The target is a MORN repeat-containing protein from Eubacteriales.

Target sequence: MKQYWTWRGKYIGVRQGDYLVTYGGNVLGKFYGQELYNQEGHYIGEIGRNERMFRDVTKNGFRRPIFSYGVKGSISPCYRDCSAYPLLAGQEDFVFTEDK

Starting minibinder sequence: GPRYSARVYSAALEAEGYEVEVWNAKDVLGEEVVVVDIPELDASVWFVPDKAIIIIGGRNHEYSEAEVDFLLRVPPRALLRRLMQ

The two are predicted to dock like this:
Amino acid sequence: MKQYWTWRGKYIGVRQGDYLVTYGGNVLGKFYGQELYNQEGHYIGEIGRNERMFRDVTKNGFRRPIFSYGVKGSISPCYRDCSAYPLLAGQEDFVFTEDK
Amino acid sequence: GPRYSARVYSAALEAEGYEVEVWNAKDVLGEEVVVVDIPELDASVWFVPDKAIIIIGGRNHEYSEAEVDFLLRVPPRALLRRLMQ
């Protein structure tokens, strides 16, 4: 399973099928190419260099179809964080929550 | 510029036996940003038009435009070891 981090280097989890799933098993969104959309169909980020996720601010408001209710991911091992990359103009970090 | 600085620094790192990866980080404002990654150190050097930033050991080490010439002449292994302390 392919692993992903935030741009600032916080470990997120793995791709499971078409979904980005945190190490705690939370489905964050569905991939459409390199872009990630939440259950409500809002753009929430994309894959950048070195498996780092970020948000392109020019894509705020982009939409995709909603995805099926109750899609669940599997728990996977938590992995080490990487060093933070600096945010570039027009970018925001990818944000997620892992706790309940 | 950032492309020249990245080429010089990456060549110096390779000469000291590091494997490096060089890539352009596209900037929305049209400014050139060139990155030299050093995976074995979990480190990177970010060249922008007016400064350089070494990210290593969870810390940023910034070098002004005036300091970039100095940065490019220092042996990278010695510098990086010092910054990791």

Every structure and outcome below reflects a computed prediction of the interface, and none is a laboratory measurement.

## Step 1: Phenylalanine at position 46

With phenylalanine in place of Trp46, the binder is inferior by the score to the starting design, which remains the incumbent (the best design so far). Trp46, on the binder's third strand, lies against target Trp7, Tyr85 and Pro86. The variant has no reliable placement on the target, which suggests that a single ring covers this patch less well than the larger indole.

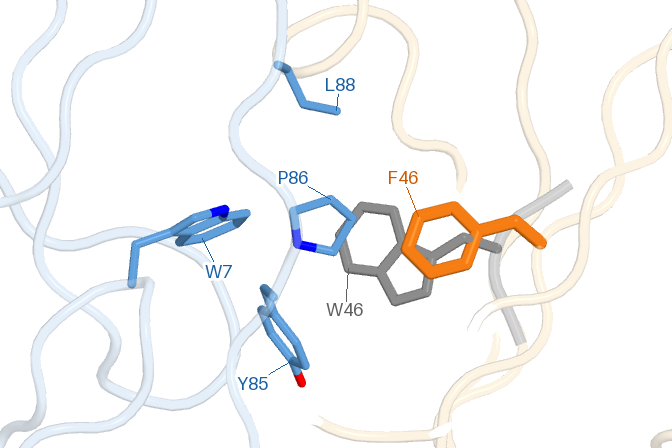
Phenylalanine (orange) in place of binder Trp46 (gray), overlaid on the incumbent's pose, with target Trp7, Tyr85, Pro86 and Leu88 in blue. Dashes in these pictures mark polar contacts in a single prediction; the description keeps to bonds found in a majority of the models.

## Step 2: Isoleucine at position 46

Isoleucine in place of Trp46 is also inferior by the score. The contacts with target Trp7, Tyr85 and Pro86 give way to an uncertain binding mode. Isoleucine is hydrophobic, but its short, branched side chain probably cannot stand in for a broad, flat ring system.

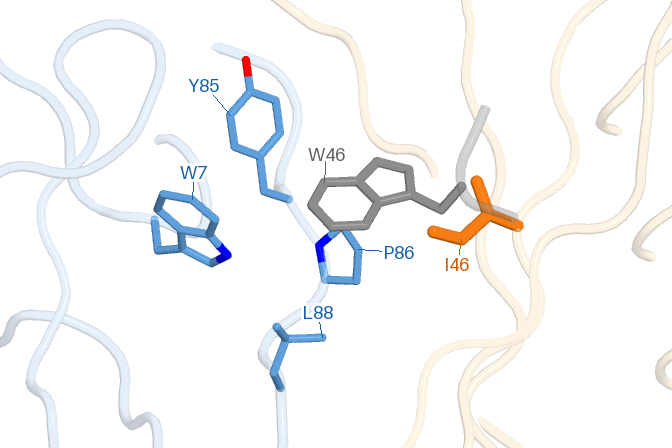
Isoleucine in place of binder Trp46, with target Trp7, Tyr85, Pro86 and Leu88.

## Step 3: Glutamine at position 23

Putting glutamine in place of Trp23 gives a design inferior to the incumbent. From the binder's first strand, Trp23 rests against target Trp7, Arg49 and Tyr85, whereas the glutamine variant cannot be positioned with confidence. A neutral amide plausibly gives up this packing without supplying enough in return.

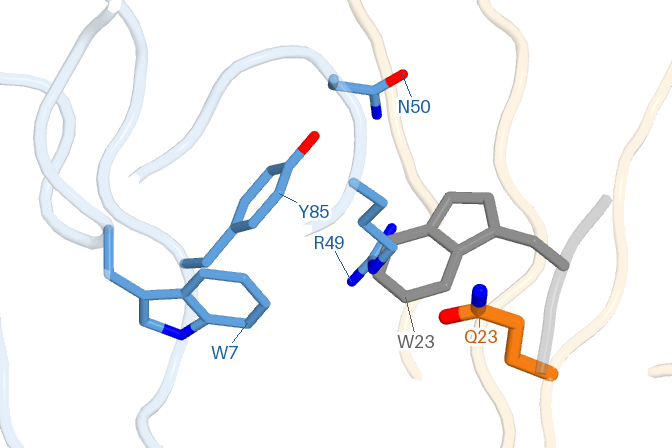
Glutamine in place of binder Trp23, with target Trp7, Arg49, Asn50 and Tyr85.

## Step 4: Methionine at position 46

By the score, methionine in place of Trp46 is inferior. The modelled complex is too uncertain to show whether it reaches target Trp7, Tyr85 and Pro86. Methionine can adapt to many nonpolar surfaces, but its flexibility appears to be a poor substitute for the area of the indole.

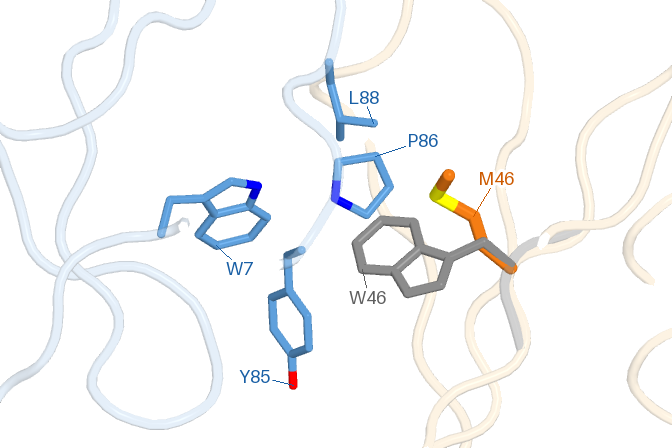
Methionine in place of binder Trp46, overlaid on the incumbent's pose, with target Trp7, Tyr85, Pro86 and Leu88.

## Step 5: Arginine at position 25

Arginine in place of Ala25 is inferior to the incumbent. Ala25, on the binder's first strand, only grazes target Leu88, and the replacement leaves the docking unresolved. A long, charged side chain may be hard to accommodate beside that leucine.

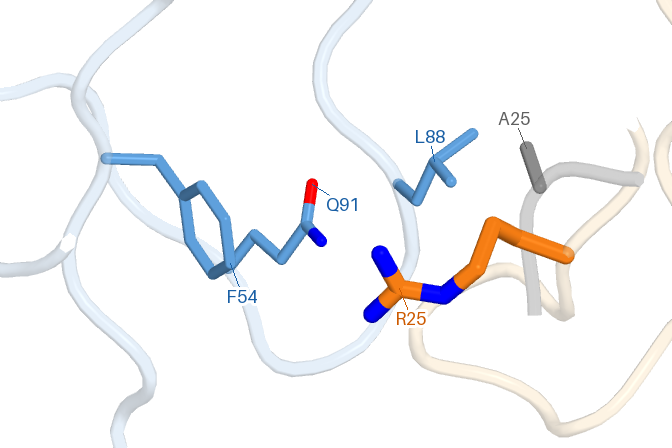
Arginine in place of binder Ala25, overlaid on the incumbent's pose, with target Phe54, Leu88 and Gln91.

## Step 6: Isoleucine at position 29

The variant with isoleucine in place of Leu29 is inferior by the score. Leu29 reaches from a binder loop to target Ala89, and no dependable arrangement emerges after the replacement. The two side chains are isomers, so branching next to the backbone is a likelier cause than size.

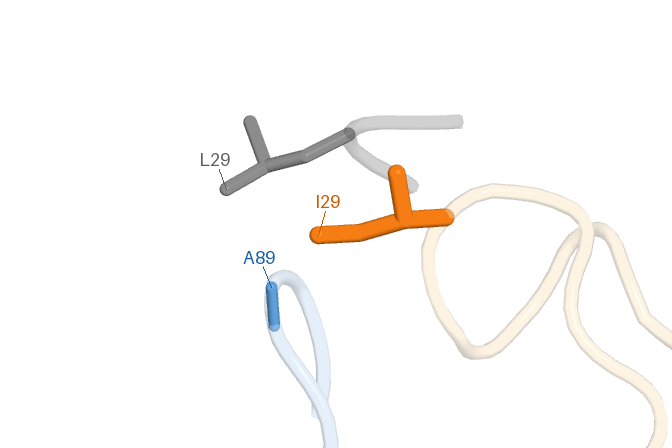
Isoleucine in place of binder Leu29, overlaid on the incumbent's pose, with target Ala89.

## Step 7: Leucine at position 28

Leucine in place of Val28 likewise proves inferior. In the same binder loop, Val28 sits against target Gly90, while the variant's contacts are uncertain. Glycine allows a close approach to the target backbone, and the longer leucine may disturb that spacing.

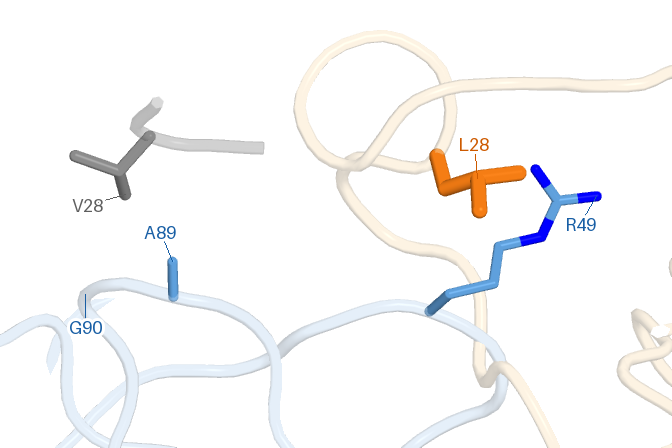
Leucine in place of binder Val28, overlaid on the incumbent's pose, with target Arg49, Ala89 and Gly90.

## Step 8: Leucine at position 42

With leucine in place of Asp42, the design is inferior by the score. Asp42, on the binder's third strand, hydrogen-bonds to target Ser83 through both backbone and side-chain groups. The variant finds no clear position, plausibly because a hydrocarbon side chain cannot take part in this network.

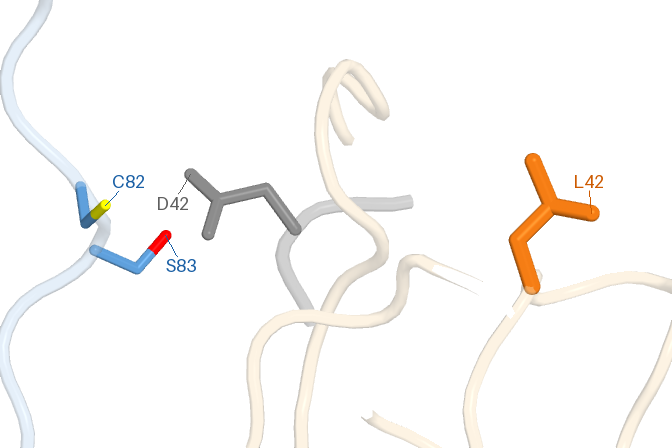
Leucine in place of binder Asp42, overlaid on the incumbent's pose, with target Cys82 and Ser83.

## Step 9: Glutamate at position 23

Glutamate in place of Trp23 is inferior to the incumbent. The tryptophan's packing against target Trp7, Arg49 and Tyr85 is removed, and no trustworthy interface takes its place. A carboxylate could in principle pair with the arginine, so negative charge alone appears insufficient here.

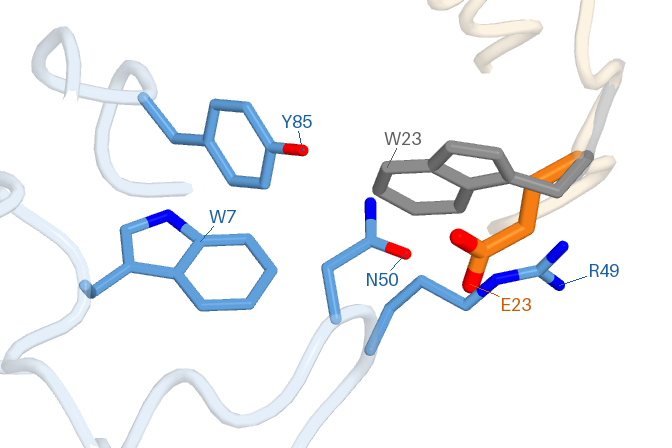
Glutamate in place of binder Trp23, overlaid on the incumbent's pose, with target Trp7, Arg49, Asn50 and Tyr85.

## Step 10: Valine at position 23

Valine in place of Trp23 is inferior by the score, and the starting design is still the incumbent. The variant's placement is doubtful. Valine is probably too small to span target Trp7, Arg49 and Tyr85 as tryptophan does, and it has no polar group with which to compensate.

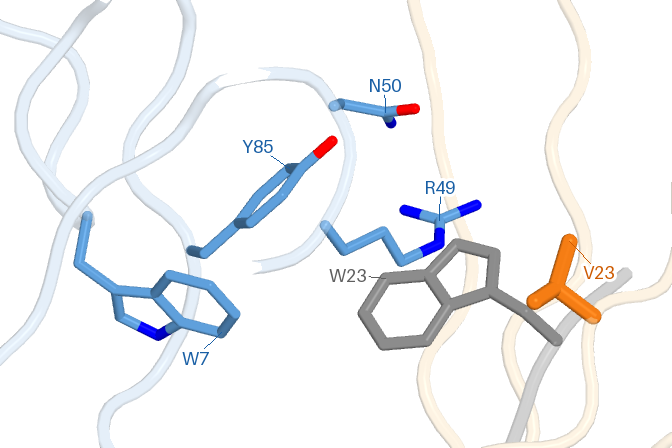
Valine in place of binder Trp23, with target Trp7, Arg49, Asn50 and Tyr85.

## Step 11: Aspartate at position 23

Aspartate in place of Trp23 is far superior by the score, and this variant becomes the incumbent. Position 23 gives up target Trp7 and Tyr85 but stays against target Arg49, now forming a salt bridge with it. Since glutamate carries the same charge without the benefit, the shorter reach of aspartate seems to matter.

The binder also shifts on the target. Its Asp27, Val28 and Val35 gain packing against target Leu88, Asp56 and Arg49, respectively. In exchange, hydrogen bonds from binder Asp37 to target Asn50 and from binder Asp42 to target Ser83 are lost, as is the contact of binder Ile55 with target Pro86. The improvement may therefore reflect the new seating as well as the salt bridge.

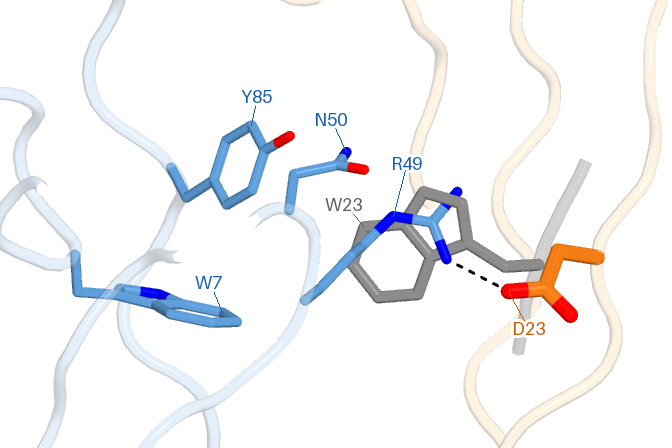
Aspartate in place of binder Trp23, with target Trp7, Arg49, Asn50 and Tyr85.

## Step 12: Asparagine at position 31

Asparagine in place of Glu31 is far inferior to the new incumbent. Glu31, on the binder's second strand, has no persistent contact with the target, yet the variant cannot be docked reliably. The contacts do not explain this result, although an effect on the binder's own fold or charge is possible.

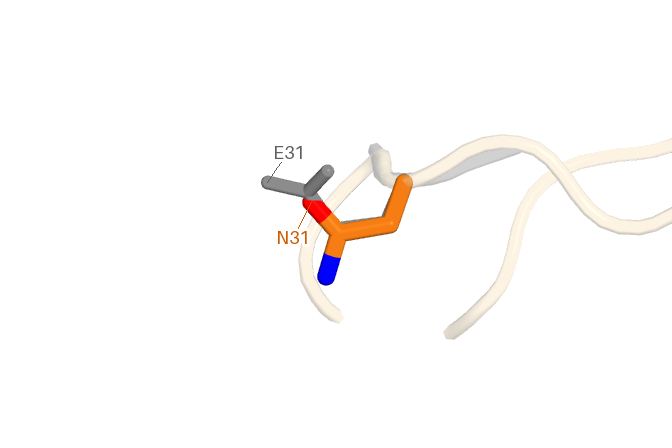
Asparagine in place of binder Glu31, overlaid on the incumbent's pose, with no target residue near enough to draw.

## Step 13: Leucine at position 56

By the score, leucine in place of Ile56 is far inferior. Ile56, on the binder's fourth strand, makes no lasting target contact. Leu56 gains a hydrogen bond from its backbone to target Ser83, while binder Val28 loses its packing against target Phe54. Isoleucine generally favors strands more than leucine does, so a change in the binder's sheet may outweigh the added bond.

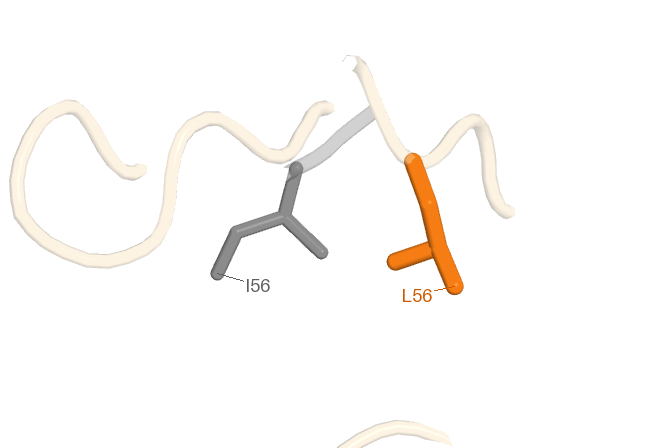
Leucine in place of binder Ile56, with the incumbent overlaid on the variant's pose and no target residue near enough to draw.

## Step 14: Alanine at position 55

Alanine in place of Ile55 is far superior by the score and joins Asp23 in the incumbent. On the binder's fourth strand, Ile55 presses against target Tyr85, whereas Ala55 only brushes target Ala84 and Pro86. Meanwhile, binder Asp42 regains its backbone and side-chain hydrogen bonds with target Ser83. A reasonable inference is that the bulky isoleucine holds this target loop away, and that alanine lets it come close enough to bond.

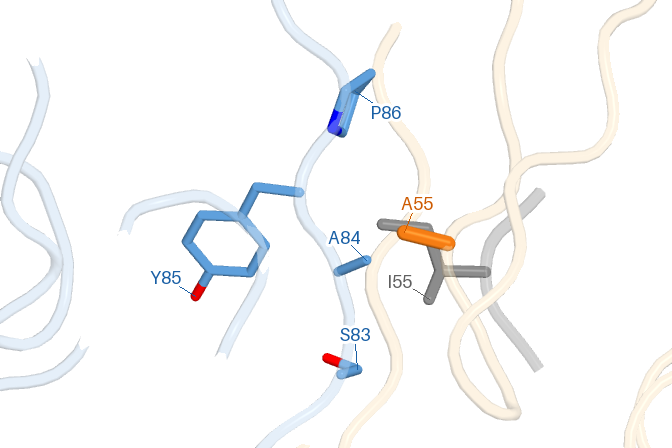
Alanine in place of binder Ile55, with target Ser83, Ala84, Tyr85 and Pro86.

## Step 15: Tryptophan at position 53

The design with tryptophan in place of Ile53 is far inferior to the incumbent. Ile53, also on the binder's fourth strand, lies against target Pro86. Tryptophan keeps that contact and adds target Arg49, but the binder adopts a different pose. The large ring may force an arrangement that suits the rest of the interface less well.

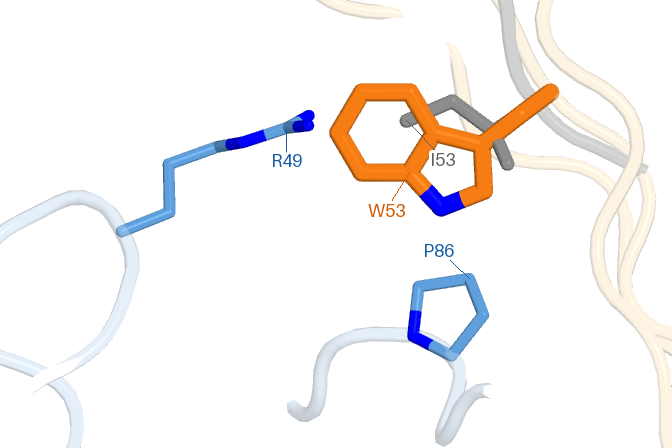
Tryptophan in place of binder Ile53, with the incumbent overlaid on the variant's pose beside target Arg49 and Pro86.

## Step 16: Leucine at position 35

Leucine in place of Val35 is far inferior by the score. From the binder's second strand, Val35 meets target Arg49, the salt-bridge partner of binder Asp23. With leucine, the binding mode is poorly defined. The longer side chain may crowd the arginine or support the strand less well.

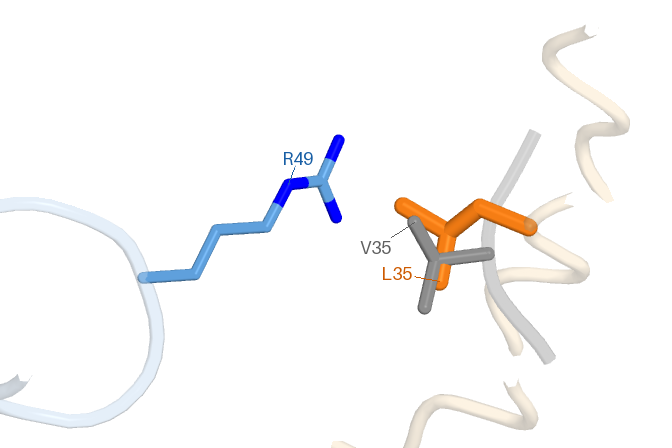
Leucine in place of binder Val35, with target Arg49.

## Step 17: Glycine at position 55

Putting glycine in place of Ala55 yields a far inferior design. Of alanine's light contacts with target Ala84 and Pro86, only the first remains, and binder Asp27 no longer rests on target Leu88. The benefit of a smaller residue thus has a limit. Alanine's methyl group probably fills a little space and steadies the strand, while glycine leaves the backbone more flexible.

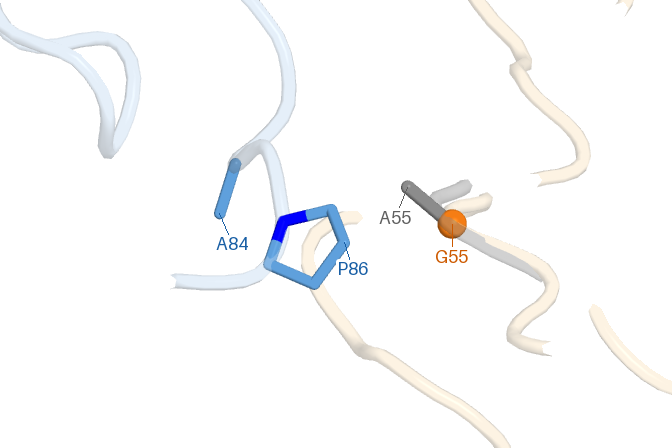
Glycine in place of binder Ala55, with target Ala84 and Pro86.

## Step 18: Serine at position 42

With serine in place of Asp42, the binder is far inferior by the score. Asp42 fits against target Cys82 and Ser83 and hydrogen-bonds to the latter, but serine retains only a glancing contact with Ser83. Taken with the leucine variant, this suggests that the site needs the reach or the carboxylate of aspartate, and that neither similar size nor polarity alone suffices.

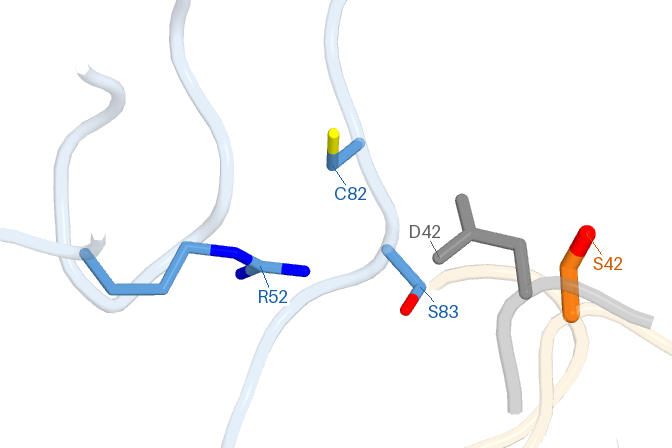
Serine in place of binder Asp42, with target Arg52, Cys82 and Ser83.

## Step 19: Tyrosine at position 46

Tyrosine in place of Trp46 is far inferior to the incumbent. In that design, Trp46 contacts target Trp7, Arg49, Tyr85, Pro86 and Leu88, while the variant has no convincing placement. As with phenylalanine, a single ring appears too small for this surface, and the hydroxyl does not seem to make up the difference.

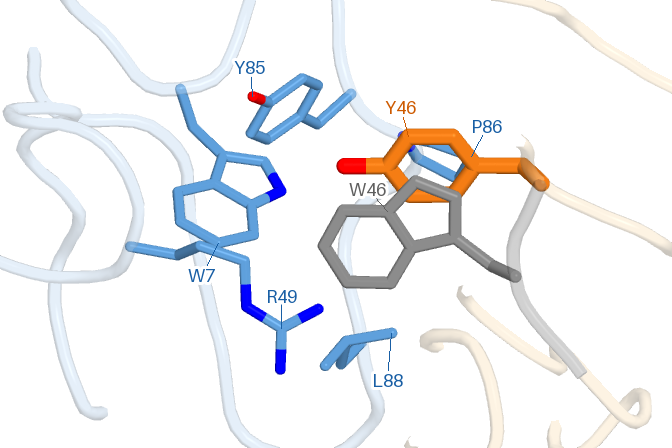
Tyrosine in place of binder Trp46, with target Trp7, Arg49, Tyr85, Pro86 and Leu88.

## Final design

The best design overall is the incumbent from step 14, with aspartate in place of Trp23 and alanine in place of Ile55. It is far superior to the start by the score, and its interface is predicted with confidence.

Final sequence: GPRYSARVYSAALEAEGYEVEVDNAKDVLGEEVVVVDIPELDASVWFVPDKAIIAIGGRNHEYSEAEVDFLLRVPPRALLRRLMQ

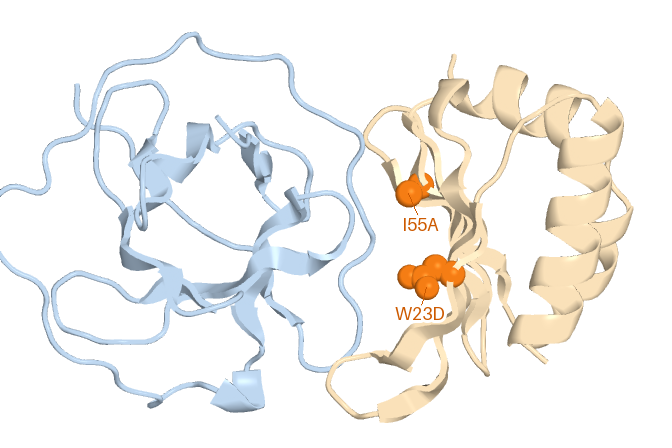
The final complex, with the target in pale blue, the binder in pale orange and the side chains that differ from the start as orange spheres.

## What the predictions favor

The predictions favor a broad aromatic side chain supported by short acidic ones. Binder Trp46 covers the target surface formed by Trp7, Arg49, Tyr85, Pro86 and Leu88, and is preferred to phenylalanine, tyrosine, isoleucine and methionine. Binder Asp23 forms the salt bridge with target Arg49, and binder Asp42 hydrogen-bonds to target Ser83. At binder position 55, alanine appears to leave room for those bonds without the flexibility of glycine.

Around these positions, closely fitted aliphatic side chains are preferred: binder Val28 against target Phe54, Asp56 and Gly90, Leu29 against target Ala89, Val35 against target Arg49, and Ile53 against target Pro86. Other modelled contacts are untested by replacement. Binder Asp27 and Val33 lie against target Leu88, binder Asp37 hydrogen-bonds to target Asn50, and binder Asn60 bonds to target Arg8 and the backbone of target Ala84 while resting on target Pro86.

In the binder, the predictions argue against shrinking Trp46, exchanging the aspartate at 23 or 42, and adding bulk at 25, 28, 35, 53 or 55. They also favor keeping Glu31 and Ile56, although neither has a steady target contact. Conservative replacements deserve particular caution, since even an exchange between leucine and isoleucine, at 29 or 56, gives an inferior predicted design.